# Nanobody changes against the lichenan-specific phosphotransferase enzyme IIB component

The site on the lichenan-specific phosphotransferase enzyme IIB component of Bacillales poses a mixed chemical problem. Acidic and basic side chains lie beside small nonpolar patches and exposed backbone, so a binder has to cover the greasy parts without stranding polar groups away from water. All structures and effects on binding here are computed, not measured, and each verdict reflects how a prediction model rates the interface.

Target sequence: MNILLVCAGGISTSILEKSIRDAFGPERADWKVEAHPVDQLEALIDDFDVVLLGPQIRHKLRAVEKTCAAKGKPCEVIDSRDYALSKGDKVLKRAIELAGA

Starting nanobody: QVQLVESGGALVQPGGSLRLSCAASGFTVSTSYMRWYRQAPGKEREWVAYINGRTGYTSYEDSVKGRFTISRDDARNTVYLQMNSLKPEDTAVYYCAKRVLDENGRVDMSWGQGTQVTVSS

Folding the sequences together gives this model.
């Protein structure tokens, strides 16, 4: 499963990206998570299964969801507390639920 | 197990209306992202409409916007596509679809059998 994090940019998303990757474990070694600026969504979306938005770009959810719907990909804003605390295990659990939703 | 059964396809005249139903089992529509696709003869399957079952947010392909409405009935675990102002270009087999995550962590689509809509005078 391939997870795309879209953000305004910045270092805090990289910390969450690593925390999610660390939560994969050895049984999910072929999974990936990548953080990218939201303006690269259309160029990258075909390579990913789910799209998660950083809370700082919550106001862009409708535009992102429209792009994702056209490509058959689910998307959701990351819980602000989980984002701020880099709760990679909780964000991963939500991404798994979203992938089969 | 996930099952989707479309119904309501018919032959209608241009300008007519039709409501398609998608009866779902093995999962809950109100926690799912439900989709309608269509496939015209000789063409690839194309996305038509989407509903976020949790939030109620909807989105449509440009050619059906303003004419088609996706909705759901949570008590019946059913998704609808209300189609108004039908055109010959809307002639297709219509499918509802849901994503599934398999045991290998791969994402796939679960499809219904489809229902035929024919718009002809």
């Amino acid at each position: 499963m391939n997870i795309l994090l879209v953000c305004a940019g910045g270092i805090s998303t990289s910390i969450l990206e690593k925390s999610i990757r660390d939560a994969f474990g050895p049984e999910r070694a072929d999974w990936k998570v990548e953080a990218h600026p939201v303006d690269q969504l259309e160029a990258l979306i075909d390579d990913f299964d789910v799209v998660l938005l950083g809370p700082q770009i919550r106001h862009k959810l409708r535009a992102v969801e429209k792009t994702c719907a056209a490509k058959g990909k689910p998307c959701e804003v990351i819980d602000s507390r989980d984002y701020a605390l880099s709760k990679g295990d909780k964000v991963l659990k939500r991404a798994i639920e979203l992938a089969g939703a | 197990q996930v099952q989707l059964v479309e119904s309501g396809g018919a032959l209608v005249q241009p300008g007519g209306s039709l409501r398609l139903s998608c009866a779902a089992s093995g999962f809950t529509v109100s926690t799912s992202y439900m989709r309608w696709y269509r496939q015209a003869p000789g063409k690839e399957r194309e996305w038509v409409a989407y509903i976020n079952g949790r939030t109620g947010y909807t989105s449509y392909e440009d050619s059906v916007k303003g004419r088609f409405t996706i909705s759901r009935d949570d008590a019946r675990n059913t998704v609808y596509l209300q189609m108004n102002s039908l055109k010959p270009e809307d002639t297709a087999v219509y499918y509802c679809a849901k994503r599934v995550l398999d045991e290998n962590g791969r994402v796939d689509m679960s499809w219904g059998q489809g229902t035929q809509v024919t718009v002809s005078s």

Numbering runs sequentially along each chain, not by an antibody scheme. Residues belong to the nanobody unless marked as the target's.

1. R54→Y + Y57→D. In CDR2, R54 forms a salt bridge with target E76 near the like-charged target R94, while Y57 lies against target R62 and E65 and hydrogen-bonds to the former's backbone. The mutant is inferior to the start by the score. Y54 rests on target R94 and D62 pairs with target K66, but Y50 loses its bond to target E65. D57 puts negative charge beside that glutamate, a likely cost alongside the lost R54 salt bridge.

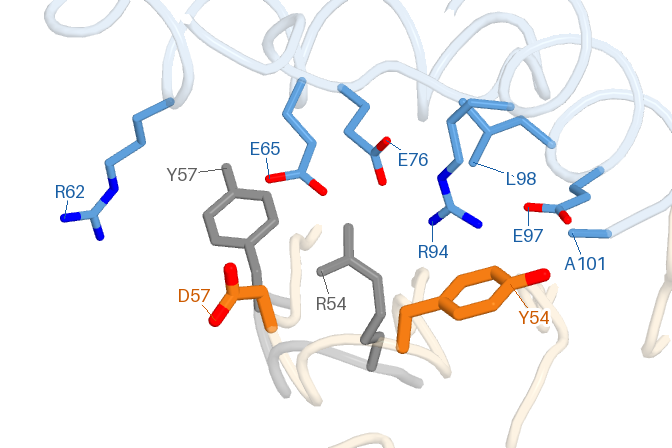
Y57→D and R54→Y near target R62, E65, E76 and R94, with old side chains gray, new ones orange and target residues blue. Throughout, dashed lines are the polar contacts of just the one model drawn; the text follows the consensus of the predictions, so the two can differ.

2. S32→V + Y57→F. S32 in CDR1 only grazes target A101, and Y57 meets target R62 and E65. The modelled interaction gets stronger, making this the current lead. V32 settles against target A101, while F57 keeps the ring contacts without the hydrogen bond; R35 stops packing against target G72. Better nonpolar contact may explain the gain, though neither change is isolated.

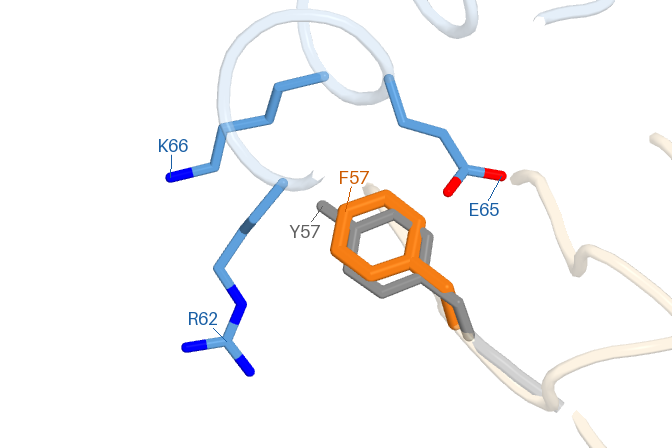
Y57→F beside target R62, E65 and K66.

3. Y33→S + K98→T. Y33 in CDR1 touches target P74, L98 and A101 and bonds to the backbone of target C75 and A101. K98 in CDR3 bonds to the backbone of target G100. The pair is predicted to be strongly deleterious. No reliable complex emerges, plausibly because the short replacements cannot span these contacts.

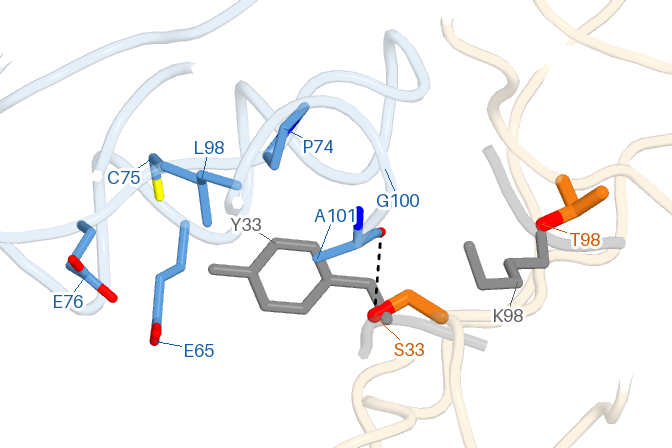
Y33→S and K98→T with target P74, C75, G100 and A101.

4. R54→L + F57→N + R99→K. R54 pairs with target E76, and F57 covers target R62 and E65. R99 in CDR3 bonds to the backbone of target D49, G72 and A99 and touches target P74 and A101. By the model, this mutant is far less likely to bind than the current lead. Its placement is uncertain; losing a salt bridge, a ring and arginine's branched hydrogen-bond donor together may be too much.

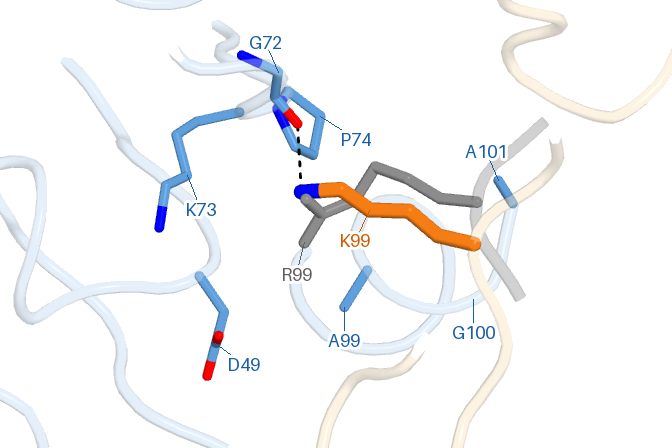
R99→K among target D49, G72, P74 and A99.

5. F57→Y + G105→H. F57 rests on target R62 and E65, while G105 in CDR3 brushes target M1 and W31. The modelled interaction weakens. H105 reaches target W31 and L101 gains target G100, but Y57 retains only target E65. The restored hydroxyl may suit this helix face less well, although the histidine could also be responsible.

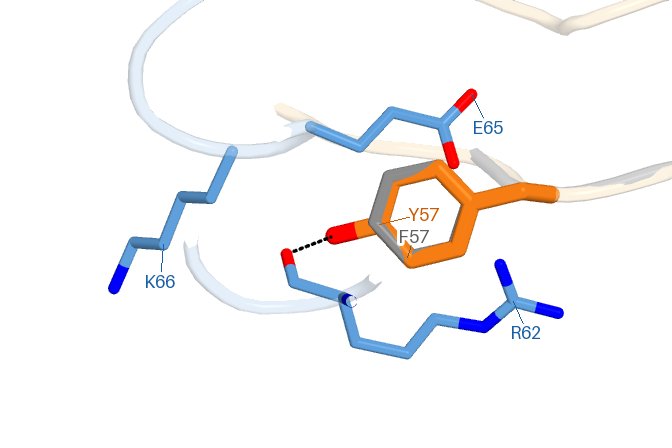
F57→Y next to target R62, E65 and K66.

6. R99→W + G105→M. R99 ties together the backbone of target D49, G72 and A99, whereas G105 hardly reaches target M1 and W31. The result is far inferior by the score. The model finds no dependable arrangement, perhaps because a bulky indole cannot reproduce arginine's spread of hydrogen bonds.

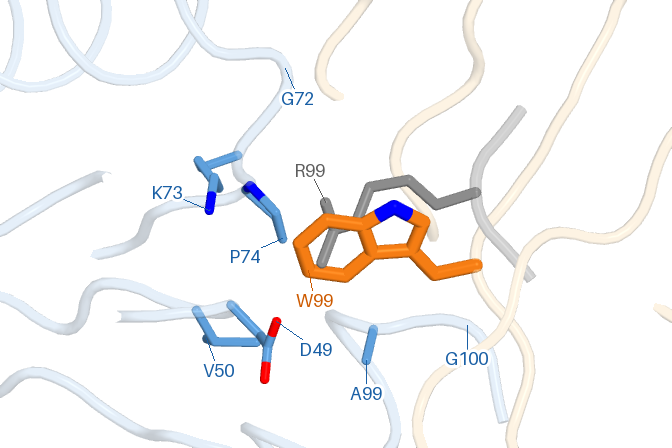
R99→W with target D49, G72, P74 and A99.

7. Y50→F + N52→H + R54→T. In CDR2, Y50 and N52 hydrogen-bond to target E65, Y50 also touches target A69, and R54 pairs with target E76. The predicted effect is severely deleterious. New contacts cannot be assigned, but altering so many partners of the two glutamates at once is a reasonable suspect.

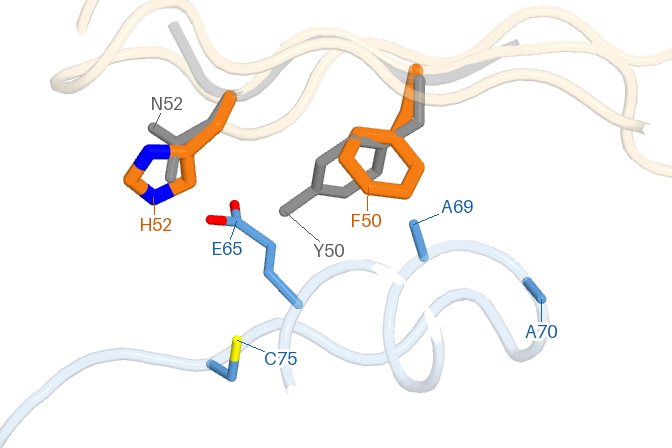
Y50→F and N52→H, overlaid on the earlier design's pose, near target E65 and A69.

8. Y33→R + R35→K + N52→Y. Y33 covers the patch around target P74, R35 in CDR1 bonds to the backbone of target G72, and N52 bonds to target E65. Binding becomes much less likely, by the model. No clear pose results; a charge in place of the ring probably suits that nonpolar patch poorly.

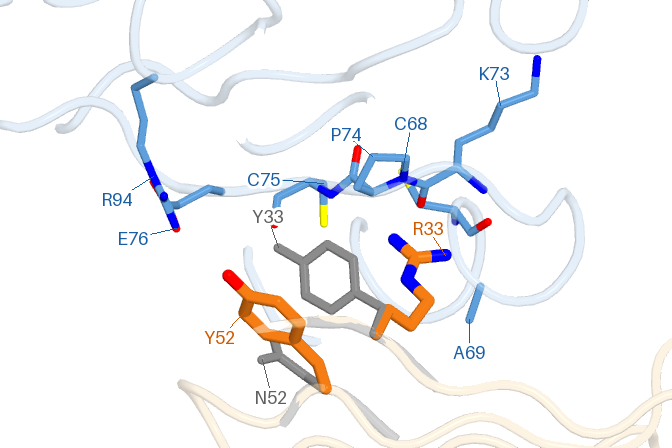
Y33→R and N52→Y, overlaid on the earlier design's pose, near target P74, C75 and E76.

9. Y33→L + Y50→H + V100→L. Y33 bonds to target C75 and Y50 to target E65, both also packing their rings, while V100 in CDR3 skims target G100. The modelled interaction gets much weaker. The geometry is unresolved, but leucine may be a poor substitute for tyrosine's flat ring and hydroxyl.

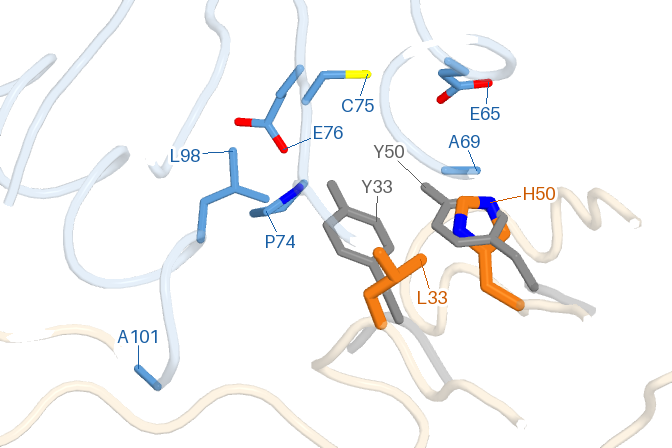
Y33→L and Y50→H with target E65, A69, P74 and C75.

10. R35→E + R99→E. Both arginines bond to the backbone of target G72, and R99 also to that of target D49 and A99. Reversing their charges is predicted to be highly deleterious. No trustworthy complex forms, probably because glutamate cannot donate hydrogen bonds to carbonyls and would be repelled near target D49.

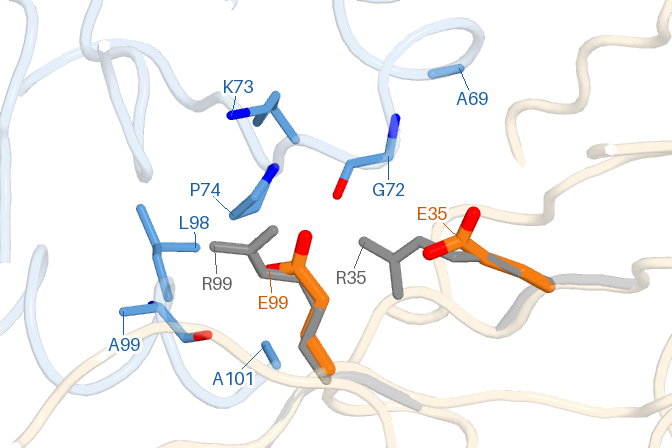
R99→E and R35→E, overlaid on the earlier design's pose, near target G72, P74 and A99.

11. N52→Y + S59→G + N104→R. N52 bonds to target E65, S59 in CDR2 grazes target K66 and A69, and N104 in CDR3 brushes target W31. By the score, the mutant is inferior to the current lead. Y52 lies on target E65 and bonds to target E76, G59 makes no lasting contact, and R104 stays marginal. T55 bonds to target E65, F57 reaches target L61, and Y33 trades target L98 for E65. The larger ring may force a less favorable fit.

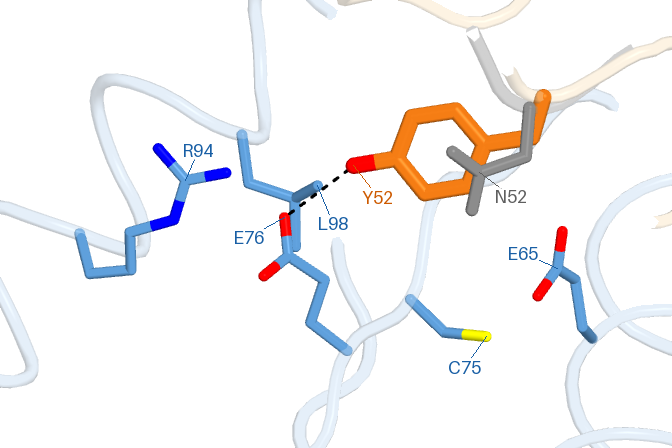
N52→Y near target E65, E76 and R94.

12. R35→K + R99→G. Both old side chains hydrogen-bond to the target loop at G72, and R99 also leans on target P74 and A101. This mutant is much less likely to bind, by the model. Its pose is undetermined; glycine offers no side chain to replace R99, and the shorter lysine presumably cannot compensate.

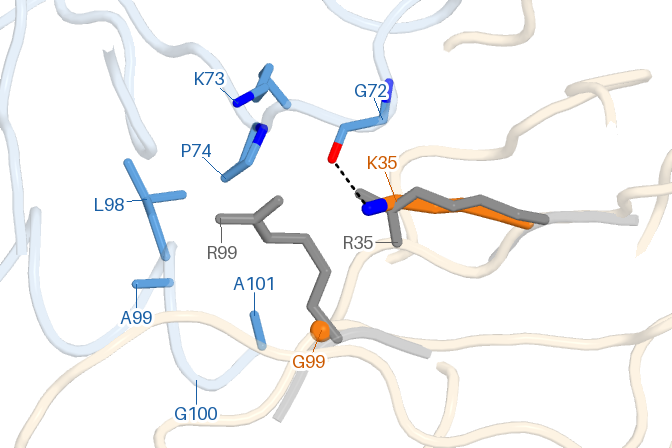
R99→G and R35→K beside target G72, P74 and A99.

13. N52→G + F57→Y. N52 bonds to target E65, and F57 lies across target R62 and E65. A large weakening of the modelled interaction follows. There is no reliable structure to inspect. Since F57→Y accompanies a smaller loss in mutant 5, removing the amide or loosening CDR2 with glycine likely contributes.

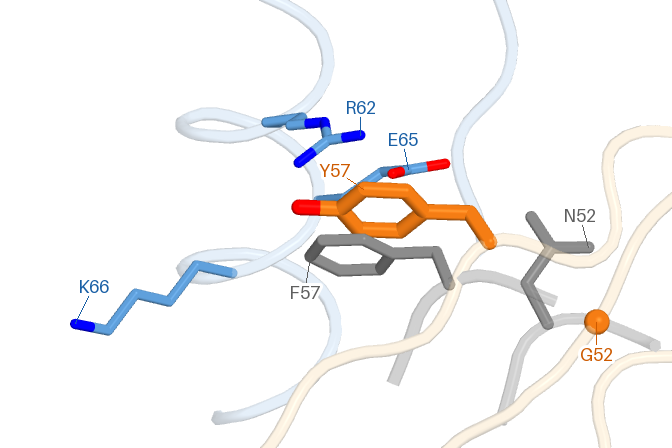
F57→Y and N52→G with target R62, E65 and K66.

14. V32→M + Y50→H + R99→M. V32 touches target A101, Y50 meets target E65 and A69, and R99 holds the target backbone. The combination is predicted to be deleterious. M32 contacts target E97, H50 still bonds to target E65, and N52 switches to target E76 and R94. M99 lies against target P74 and A99 without hydrogen bonds, suggesting that methionine does only part of arginine's job in a shifted interface.

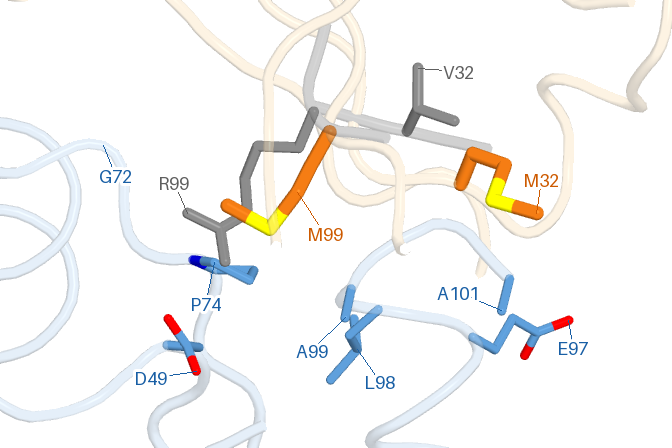
R99→M and V32→M near target D49, P74, E97 and A99.

15. Y50→V + L101→I + G105→N. Y50 bonds to target E65 and touches target A69, L101 in CDR3 rests on target I96 and A99, and G105 skims target M1 and W31. Superior by the score, this mutant becomes the current lead. V50 keeps target A69, I101 covers target A99 and G100, and N105 meets target W31. Y33 now bonds to target E65, perhaps using space vacated by Y50. Together these gains apparently outweigh lost contacts with target R62, G72 and L98.

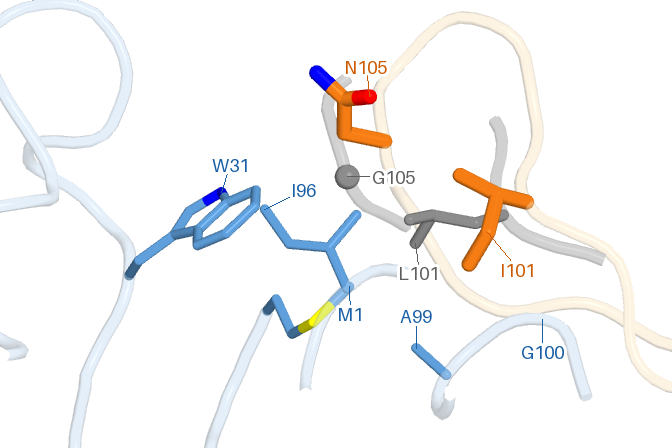
L101→I and G105→N with target W31, I96, A99 and G100.

16. M34→V + T58→I. Neither M34 in CDR1 nor T58 in CDR2 has a persistent target contact. The changes are predicted to be beneficial and join the current lead. The new residues also stay off the target, while R35 regains packing against target G72. Direct contacts do not explain the gain; β-branched side chains might steady the neighboring interface residues.

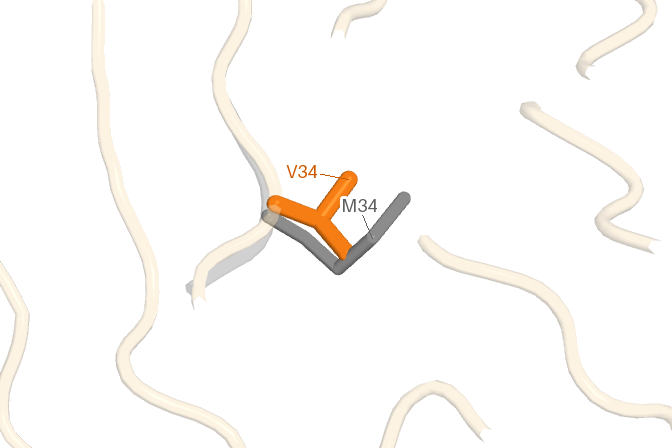
M34→V, with no target residue close enough to draw.

17. R35→I + K98→S. R35 lies against target G72, and K98 bonds to the backbone of target G100. The mutant is far inferior to the current lead by the score. The model cannot place it reliably, possibly because both replacements lack the reach and positive charge suited to backbone carbonyls.

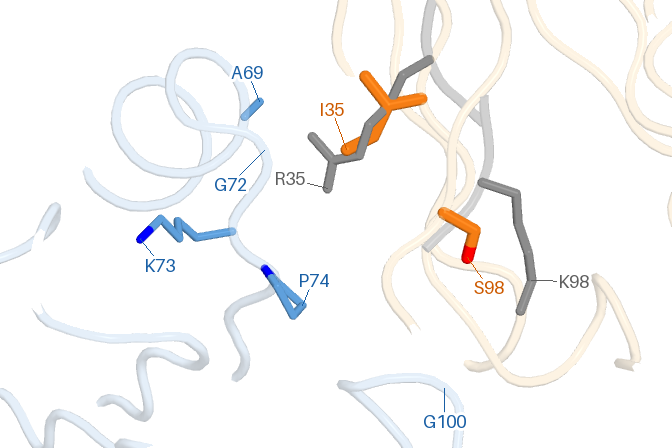
R35→I and K98→S near target G72, P74 and G100.

18. Y33→F + T55→K + R106→N. Y33 bonds to target E65 and the backbone of target C75; T55 in CDR2 grazes target E65, and R106 in CDR3 grazes target D30. The modelled interaction gets far weaker. No settled pose remains. Loss of the hydroxyl is a plausible cause, although the other changes cannot be excluded.

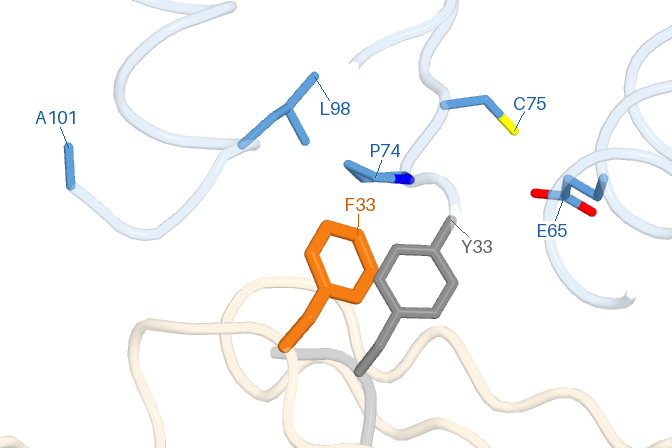
Y33→F among target E65, P74, C75 and A101.

The best design is mutant 16, far superior to the start by the score and with a confidently predicted interface. It carries S32→V + M34→V + Y50→V + Y57→F + T58→I + L101→I + G105→N.

Final sequence: QVQLVESGGALVQPGGSLRLSCAASGFTVSTVYVRWYRQAPGKEREWVAVINGRTGFISYEDSVKGRFTISRDDARNTVYLQMNSLKPEDTAVYYCAKRVIDENNRVDMSWGQGTQVTVSS

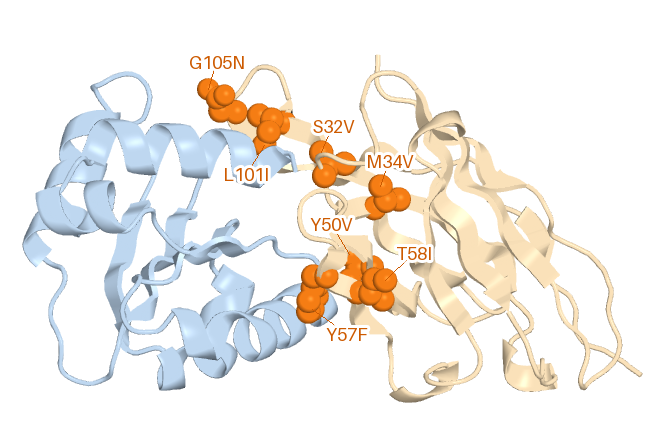
The final complex, with the target pale blue, the binder pale orange and side chains that differ from the start as orange spheres.

## What the predictions favor

The predictions favor hydrogen-bond donors facing the target's glutamates and exposed backbone. Tyrosine at 33 combines packing on target P74 with bonds to target E65 and C75. Arginine at 99 reaches the backbone of target D49, G72 and A99, supported by the long, basic R35 and K98. N52 supplies an amide for target E65, and R54 a positive charge for target E76.

Around this core, the favored contacts are mostly nonpolar: V32 on target A101, framework W47 and V50 on target A69, F57 along target E65 and K66, and I101 on target A99 and G100. N105 adds contact with target W31, and the β-branched pair at 34 and 58 appears to help indirectly.

The model disfavors acids at 35, 57 and 99, and every mutant replacing Y33, R35, N52, R54, K98 or R99 is inferior by the score. Because changes always come in combination, each single-position preference remains an inference.